# Mutating an antibody Fv against a Fodinibius TLP18.3/Psb32/MOLO-1 protein

Target sequence: MATQELLTEEEEQQIIAAINKTEQKTTGEVRVHIQKQCNGNALEHAARIFHDLGMDATKRKNGVLIYIAFEDHKAAVYAGKGIDKQVQEGYWNDVLNILLTHFKKDEFAKGIQEAISEVAGKLAELYPYEHDDIDELTNEISYQDN

Starting Fv: VH: QVQLQESGPGLVKPSETLSLTCTVSGFSIDDYVWHWVRQAPGKGLEWLGVIYDDGSTSYNTPFTSRLTISVDTSKNQFSLKLSSVTAADTAVYYCARYGDKNRFHWGQGTLVTVSS VL: EIVLTQSPDFQSVTPKEKVTITCRASQSLIGALHWYQQKPDQSPKLLIKHAASLQSGIPSRFSGSGSGTDFTLTINSLEAEDAATYYCQQDYDLPKTFGQGTKLEIK

The predicted pose of the binder on its target:
């Protein structure tokens, strides 16, 4: 798959660490999907992946997918309707521009990490960690109100 | 404790249709994505398919011609039908909810034996 | 589809020892790799998600690591209740797939 051609092992570890750091601070999810080529519109393709992974079927609809088709020089940021309603106009384009600015410098891993960091900050602000999704499980974990 | 309960016949004859229902309690079925996974005796886990909140489905490739997953929102249930079963379809069948924080949250599982 | 290969298939372990289980993916997952524990006659239970994120209520002796195609589950001082079968699972793409499992027994 395309990741082995684009990112070093160290770079992937840094991206995984950023995703895990985000997971610790918010109820939202950030995912990264990398492939060589995108047939057609990158945003439409990102939306399909978002749906396939079940990211749009969450209570808060606060997932974000960072999508890269690096041979086609295409990228997209696709967000759940919940978080999309809570950010200012142009926000996702600003996140996309982080990726594209670094892409022009062949700094793909850094661009991805900075995009994750930007989105993670927004998610932590809007959706601080809450145990609502866990409270709906048979684990019987009762979390306190924040 | 468990809010997902599989039900259906424990014995199915070869060439017939295996039919299972998962009853969901404590959750609205509309809020989540629902899966079926099975485990043959002494074997690993095999993902069968998913039904999304918009009613669309995706099935694992070997099952596309035999598998139907459906939802009944009025009963808060979703179902599996697997046609033309053979002994190879003998397994414990799990229904599962899928979510961001817990990934798969599993039902108790029900053994279905395919035998003459 | 994405194939996950676990190693070892089986291991007999003395309590208090460190145990390492590996999972190799047929392609990079960008951390979309999760670990489950399954005890006999029970449903699987999530231990770790996104390669390294320990689930609430899971003992700290469990940890996960890895990147690219190579992932590791570590139990640092095995307890008797850790005897179980362990599965890795990916949700980077459909179909969702599992490793073949690693069975741990206590000796």
């Amino acid at each position: 798959m395309a990741t082995q051609e684009l990112l070093t092992e160290e770079e992937e570890q840094q991206i995984i660490a950023a995703i895990n750091k985000t997971e610790q601070k918010t109820t939202g999810e950030v995912r990264v999907h990398i492939q060589k080529q995108c047939n057609g519109n990158a945003l439409e393709h990102a939306a399909r992946i978002f749906h396939d992974l079940g990211m749009d079927a969450t209570k808060r609809k606060n997932g974000v997918l960072i999508y890269i088709a690096f041979e086609d020089h295409k990228a997209a940021v696709y967000a759940g309707k919940g978080i999309d309603k809570q950010v200012q106009e142009g926000y996702w384009n600003d996140v996309l521009n982080i990726l594209l600015t670094h892409f022009k410098k062949d700094e793909f891993a850094k661009g991805i990490q900075e995009a994750i960091s930007e989105v993670a900050g927004k998610l932590a602000e809007l959706y601080p960690y809450e145990h609502d999704d866990i409270d709906e499980l048979t684990n019987e974990i009762s979390y306190q109100d924040n | 404790q468990v809010q997902l309960q599989e039900s259906g016949p424990g014995l199915v004859k070869p060439s017939e249709t295996l039919s299972l229902t998962c009853t969901v309690s404590g959750f609205s079925i509309d809020d989540y994505v629902w899966h079926w996974v099975r485990q043959a005796p002494g074997k690993g886990l095999e993902w069968l398919g998913v039904i999304y909140d918009d009613g669309s489905t995706s099935y694992n490739t070997p099952f596309t011609s035999r598998l139907t997953i459906s939802v009944d929102t009025s009963k808060n249930q979703f179902s599996l039908k697997l046609s033309s079963v053979t002994a190879a379809d003998t397994a414990v069948y799990y229904c599962a909810r899928y979510g961001d924080k817990n990934r798969f949250h599993w039902g108790q599982g029900t053994l279905v034996t395919v035998s003459s | 589809e994405i194939v996950l290969t676990q190693s070892p298939d089986f291991q007999s372990v003395t309590p208090k020892e460190k145990v390492t289980i590996t999972c190799r993916a047929s392609q990079s997952l960008i951390g979309a790799l999760h670990w489950y524990q399954q005890k006999p006659d029970q449903s699987p239970k999530l231990l770790i998600k996104h390669a390294a994120s320990l689930q609430s209520g899971i003992p700290s002796r469990f940890s996960g690591s890895g990147s690219g195609t190579d992932f590791t589950l570590t139990i640092n001082s095995l307890e008797a209740e850790d005897a179980a079968t362990y599965y890795c699972q990916q949700d980077y793409d459909l179909p969702k797939t599992f490793g073949q499992g690693t069975k741990l027994e206590i000796k």

The target is the TLP18.3, Psb32 and MOLO-1 founding protein of phosphatase from Fodinibius, possibly a single domain of it. Residues are numbered sequentially along each chain. Antibody residues are labelled HC (heavy chain) or LC (light chain), and residues without a chain label belong to the target.

The site includes a helical stretch from Glu12 to Glu23, a short loop, and a strand running from Glu29 to Ile34. It also takes in a helix end and loop around His51 to Ala57, and an acidic segment around Glu136. Many of these side chains are charged, but the site offers nonpolar surfaces and backbone groups as well.

Each round compares one mutation with the parent sequence, the best design up to that point. All structures and binding changes are computational predictions, not experimental observations.

## Round 1: HC Y32L

HC Y32L, in CDR-H1, is predicted to be severely damaging. In the parent, HC Tyr32 only grazes Ala57 and Glu136. The leucine variant has no reliable modelled placement on the target, so its contacts cannot be compared. The aromatic ring may support the surrounding antibody loops, but its light contacts do not explain so large a loss. Tyrosine stays.

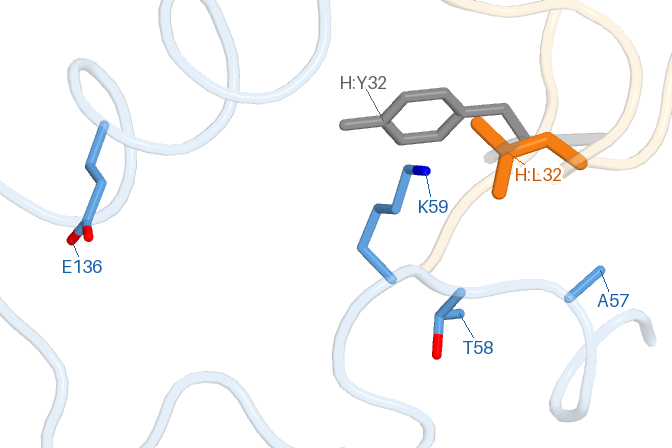
HC Y32L is shown near Ala57 and Glu136, with the old side chain in gray, the new one in orange and target residues in blue. Throughout, dashed lines are the polar contacts of just the one model drawn; the text counts only contacts that most of the models share.

## Round 2: LC Q27L

The CDR-L1 mutation LC Q27L scores below the parent. LC Gln27 sits at the rim of the interface, where it brushes Met1, and with leucine the arrangement of the complex becomes uncertain. A polar amide may suit this peripheral position better than a hydrocarbon, although the contacts give little evidence. The mutation is dropped.

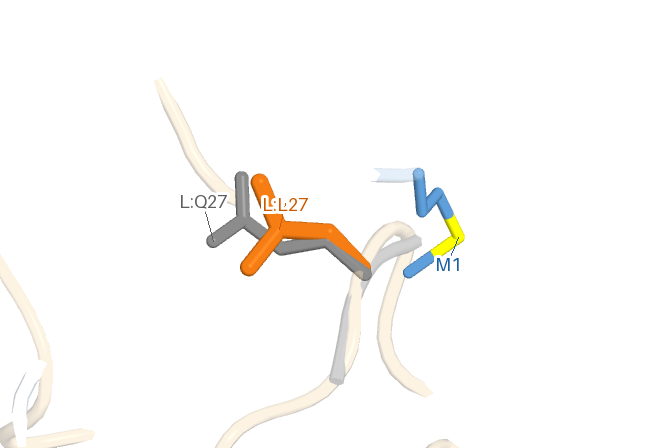
LC Q27L is shown beside target Met1.

## Round 3: HC N102Q

With HC N102Q, in CDR-H3, the modelled interaction gets stronger. Asparagine makes only glancing contact with Ile134, Leu137 and Asn139, and glutamine, one methylene longer, is similarly loose against Glu136.

The clearer changes lie elsewhere. HC Asp100 no longer rests against Glu29, which separates two negative charges, and LC Ser67 loses its packing with Glu12. The benefit may therefore be indirect, arising from a loop adjustment that eases repulsion. HC N102Q enters the parent sequence.

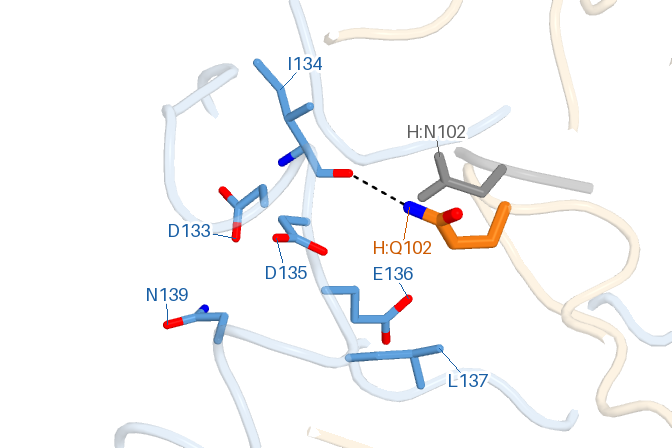
HC N102Q is shown with target Ile134, Glu136, Leu137 and Asn139.

## Round 4: HC Y52L

HC Y52L, in CDR-H2, is expected to reduce affinity sharply. HC Tyr52 lies against His51 and Asp52 and forms a hydrogen bond to the Asp52 backbone. Leucine keeps the His51 contact but loses its hold on Asp52, and its side chain has no polar group with which to bond.

Elsewhere, HC Val33 gains contact with Ala57, while HC Lys101 stops packing against Glu23. The result suggests that hydrophobic bulk alone cannot replace this tyrosine, and the parent is unchanged.

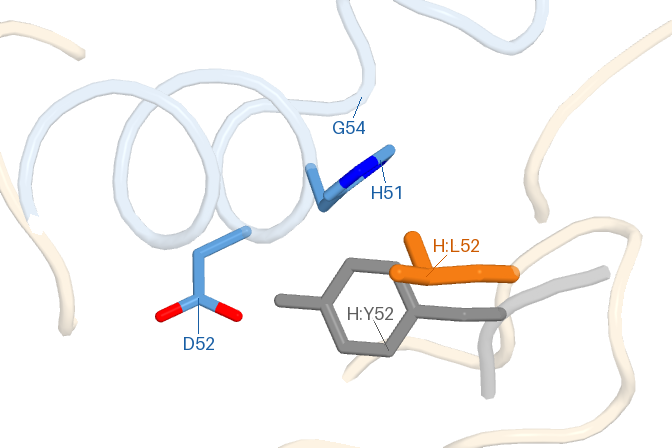
HC Y52L is shown with target His51, Asp52 and Gly54.

## Round 5: HC Y52A

At the same position, HC Y52A scores far below the parent. Alanine leaves only a methyl group in place of the side chain that covers His51 and Asp52 and bonds to the backbone. No dependable binding geometry emerges for the variant. Together with the leucine result, this suggests that HC Tyr52 helps anchor the Fv, and it is retained.

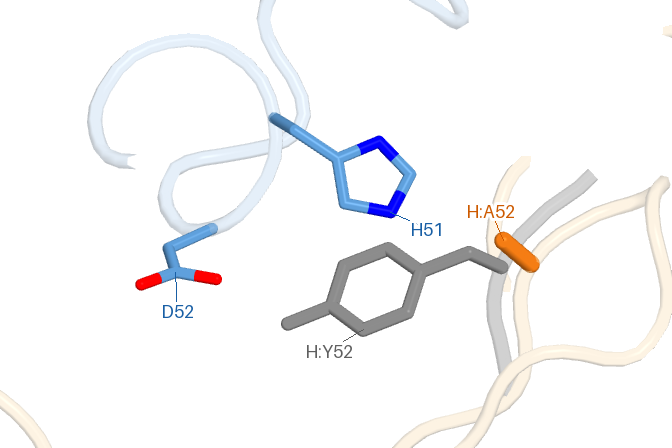
HC Y52A is laid onto the parent's pose beside target His51 and Asp52.

## Round 6: HC Y98Q

HC Y98Q, in CDR-H3, is predicted to be highly advantageous. HC Tyr98 makes only marginal contact with Leu53, whereas glutamine forms a hydrogen bond to that residue's backbone. The Fv also shifts on the target. HC Tyr52 now reaches Gly54, HC Asp100 forms a salt bridge with Arg60, and HC Gln102 settles against Leu53.

A plausible reading is that the slimmer, flexible amide permits a fit that the bulky ring hinders, so the gain may reflect the whole rearrangement as well as the new bond. HC Y98Q is carried forward with HC N102Q.

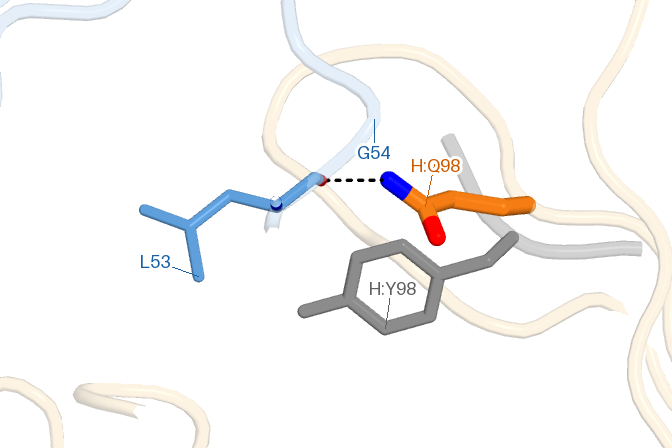
HC Y98Q is shown with target Leu53 and Gly54.

## Round 7: LC S28D

In CDR-L1, LC S28D is expected to enhance affinity. Serine rests on Thr3 and forms a hydrogen bond with Glu12. Aspartate keeps the Thr3 contact, gives up the hydrogen bond and places a negative charge near Glu12. Such an exchange would ordinarily be unfavorable, so the contacts do not account for the gain. LC S28D joins the two HC mutations in the parent sequence.

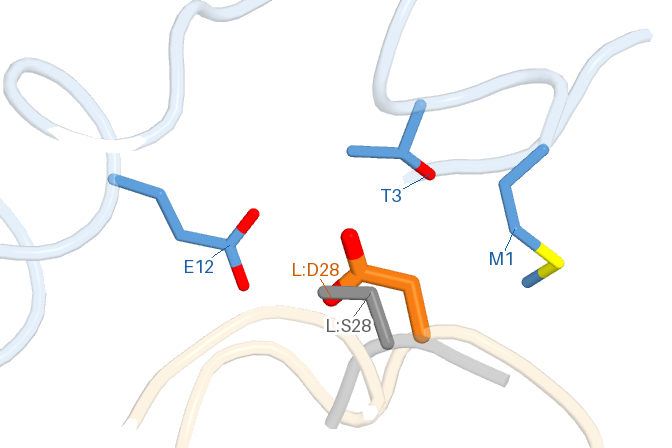
LC S28D is shown with target Met1, Thr3 and Glu12.

## Round 8: HC Q102Y

The modelled interaction gets weaker with HC Q102Y. In the current parent, HC Gln102 forms a hydrogen bond with Glu29. Tyrosine bonds to Arg31 instead and spreads across Glu29, Arg31, Leu53 and Met55.

Other contacts move too. HC Asp53 gains a salt bridge with Lys61 but approaches the negative Asp56, and LC Ile30 loses contact with Ile34. The added packing may not repay the lost Glu29 bond and the adjustments needed to fit the ring. Glutamine is kept.

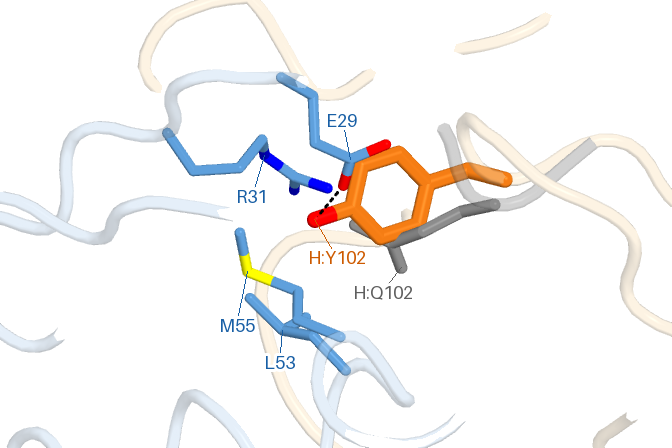
HC Q102Y is shown with target Glu29, Arg31, Leu53 and Met55.

## Round 9: HC Y52N

HC Y52N is predicted to be strongly damaging. The parent's tyrosine now covers His51, Asp52 and Gly54 and still bonds to the Asp52 backbone. Asparagine holds on to His51 alone. Changes elsewhere, including a new hydrogen bond from LC His50 to Glu23, do not compensate.

Asparagine can form hydrogen bonds but is probably too short to make this one. Like leucine and alanine, it lacks tyrosine's combination of reach, flat surface and polar tip. The parent stands.

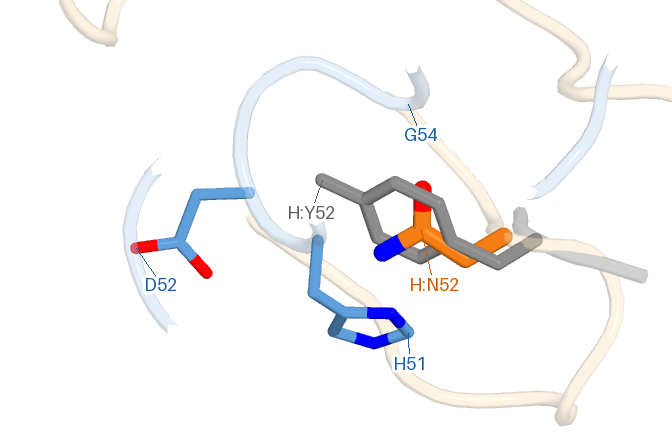
HC Y52N is shown with target His51, Asp52 and Gly54.

## Round 10: LC Y92G

With LC Y92G, in CDR-L3, the modelled interaction gets much weaker. LC Tyr92 lies against His33 and forms a hydrogen bond to the backbone of Ile34, both on the target's strand. Glycine loses these interactions and merely skims Arg31, His33 and Leu53.

The missing side chain is the likely cause, and glycine may also make the loop more mobile. A new bond from HC Gln102 to the Leu53 backbone does not offset the loss, and the mutation is discarded.

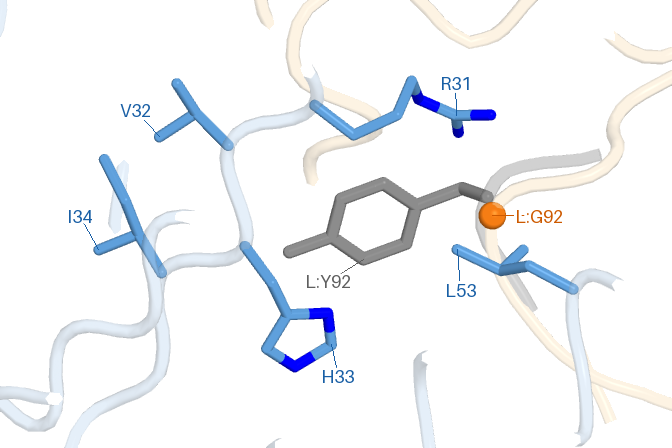
LC Y92G is shown with target Arg31, His33, Ile34 and Leu53.

## Round 11: HC Q102N

HC Q102N, which restores the starting residue, scores below the parent. The hydrogen bond from glutamine to Glu29 disappears, leaving asparagine in faint contact with Glu29, Arg31 and Leu53. HC Asp53 also moves near the like charge of Asp56.

Both side chains end in an amide, so length probably makes the difference. Glutamine is favored over asparagine both before and after the shift in pose, and it remains in place.

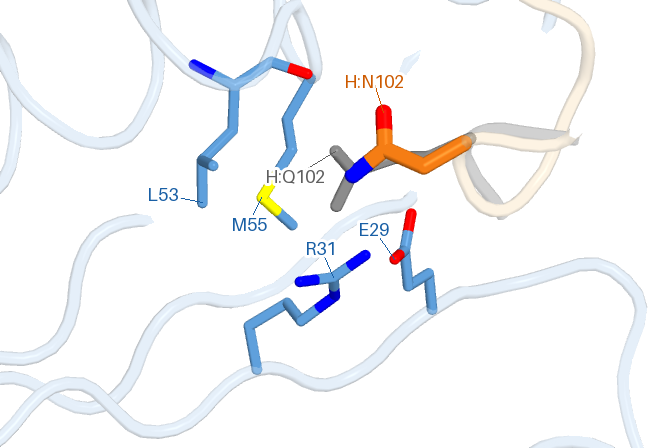
HC Q102N is shown with target Glu29, Arg31, Leu53 and Met55.

## Round 12: LC L94N

LC L94N, in CDR-L3, is expected to reduce affinity. Leucine sits against Asp52, whereas asparagine scarcely reaches it. The surrounding changes are mixed: HC Gln102 bonds to the Leu53 backbone and LC Asp93 moves away from Asp52, but HC Asp53 approaches Asp56.

Even a charged target residue offers carbon atoms for packing, and leucine seems to use that surface better than the polar amide does. LC Leu94 is retained.

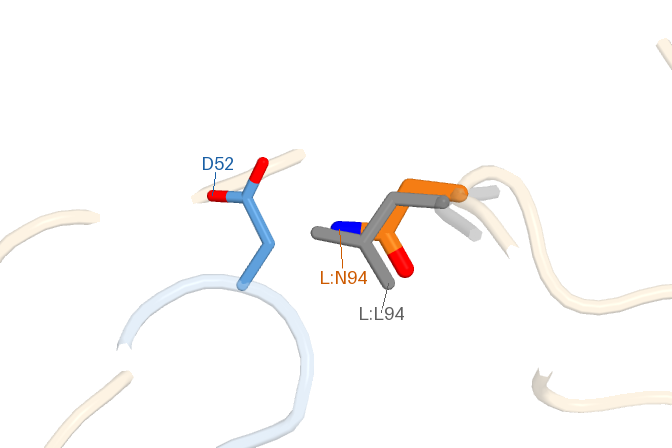
LC L94N is shown beside target Asp52.

## Round 13: HC F27Y

The CDR-H1 mutation HC F27Y is predicted to be tolerated, scoring about level with the parent. Phenylalanine lightly brushes Ile134 and Asp135, and tyrosine brushes only Asp135. The added hydroxyl finds no bonding partner on the target, consistent with a peripheral position. HC Arg103 gains a salt bridge with Glu23, but there is no clear net benefit, and the parent keeps phenylalanine.

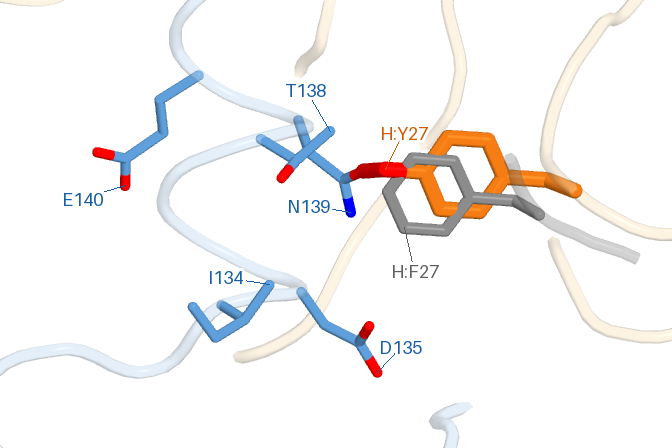
HC F27Y is shown with target Ile134, Asp135 and Thr138.

## Round 14: HC K101E

HC K101E, a charge reversal in CDR-H3, is expected to reduce affinity greatly. HC Lys101 lies along Glu23, Thr27 and Glu29, forms hydrogen bonds to the backbones of Glu23 and Thr26, and makes a salt bridge with Glu136.

The glutamate variant cannot be placed on the target with confidence. A carboxylate cannot donate those hydrogen bonds and would face acidic neighbors, which probably explains the loss. Lysine stays.

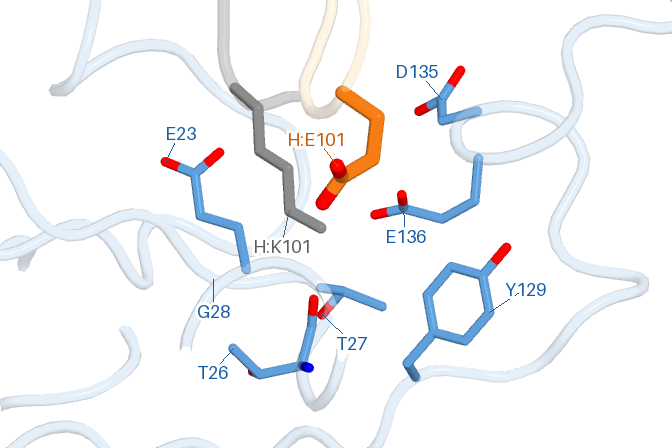
HC K101E is laid onto the parent's pose near target Glu23, Thr26, Thr27 and Glu136.

## Round 15: HC K101R

The charge-conserving mutation HC K101R scores below the parent. Arginine preserves lysine's backbone hydrogen bonds, its packing and its salt bridge with Glu136, and adds contact with Gly28. In addition, HC Asp53 pairs with Lys61 and HC Asp100 bonds to the Lys59 backbone.

These contacts do not explain the decline, although the broad guanidinium group may fit less comfortably than lysine's compact amine. The loss is smaller than with glutamate, suggesting that both charge and shape matter. The mutation is not adopted.

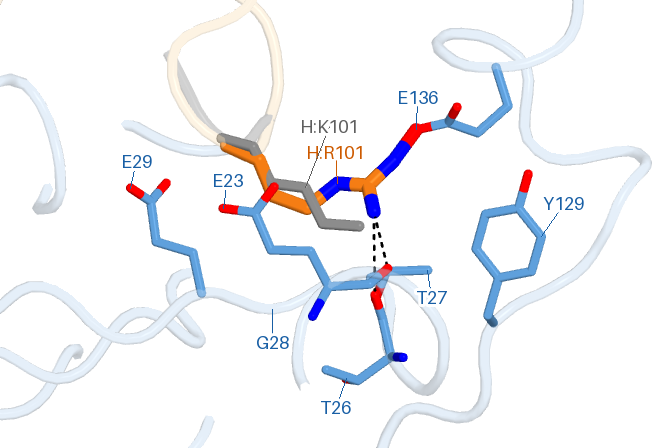
HC K101R is shown with target Glu23, Thr26, Gly28 and Glu136.

## Round 16: LC H50Y

LC H50Y, in CDR-L2, is predicted to be damaging. LC His50 rests on Ile19 and bonds to Asn20 through its own backbone. Tyrosine keeps these interactions, adds packing against Arg31, and forms hydrogen bonds with Glu29 and Arg31.

However, the neighboring framework residue LC Lys49 loses its salt bridge with Glu23, which pairs with HC Lys101 instead. That exchange, or the cost of displacing water from charged groups, may outweigh the new bonds. Histidine is kept.

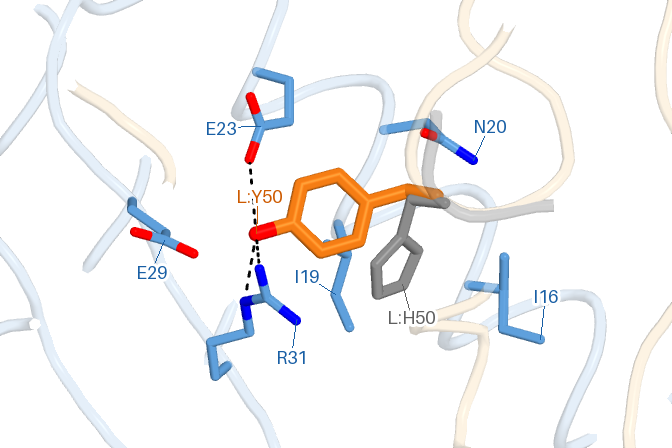
LC H50Y is shown with target Ile19, Asn20, Glu23, Glu29 and Arg31.

## The resulting Fv: HC Y98Q, HC N102Q and LC S28D

The best design of the series carries HC Y98Q, HC N102Q and LC S28D. It scores far above the starting Fv, and its interface is predicted with confidence.

Final Fv: VH: QVQLQESGPGLVKPSETLSLTCTVSGFSIDDYVWHWVRQAPGKGLEWLGVIYDDGSTSYNTPFTSRLTISVDTSKNQFSLKLSSVTAADTAVYYCARQGDKQRFHWGQGTLVTVSS VL: EIVLTQSPDFQSVTPKEKVTITCRASQDLIGALHWYQQKPDQSPKLLIKHAASLQSGIPSRFSGSGSGTDFTLTINSLEAEDAATYYCQQDYDLPKTFGQGTKLEIK

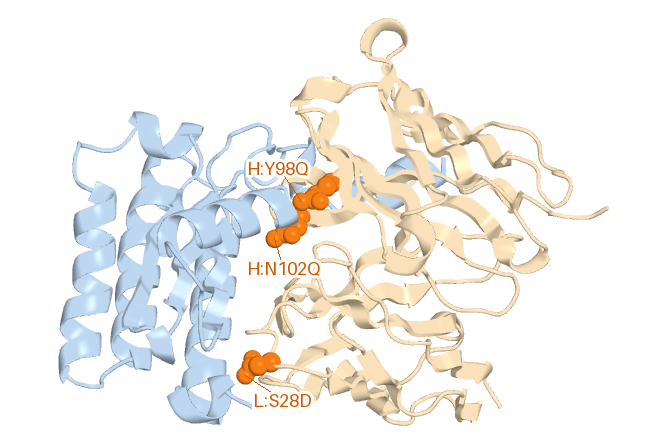
The whole final complex is shown with the target in pale blue, the Fv in pale orange, and the side chains changed by HC Y98Q, HC N102Q and LC S28D as orange spheres.

## What this target wants from a binder

The predictions favor side chains that combine close packing with hydrogen bonds to the target's backbone. HC Tyr52 does this at Asp52, and LC Tyr92 at His33 and Ile34. HC Lys101 does so around Glu23 and Thr26, where its positive charge also suits the acidic surroundings. These positions appear to carry the interface, and every replacement tried at them lowers predicted affinity.

In CDR-H3, glutamine is favored at HC 98, where it bonds to the Leu53 backbone, and at HC 102, where it reaches Glu29. In the light chain, the predictions prefer nonpolar leucine to asparagine at LC 94 and histidine to the larger tyrosine at LC 50. They also prefer aspartate to serine at LC 28, for reasons the contacts leave unclear. At the rim, HC 27 accepts either phenylalanine or tyrosine, while HC Tyr32 and LC Gln27 both score above leucine.

The predictions argue against shrinking the anchoring tyrosines, placing a negative charge at HC 101, or adding bulk simply to gain contacts. Tyrosine at HC 102 or LC 50 and arginine at HC 101 all touch more of the target, yet each weakens the modelled interaction.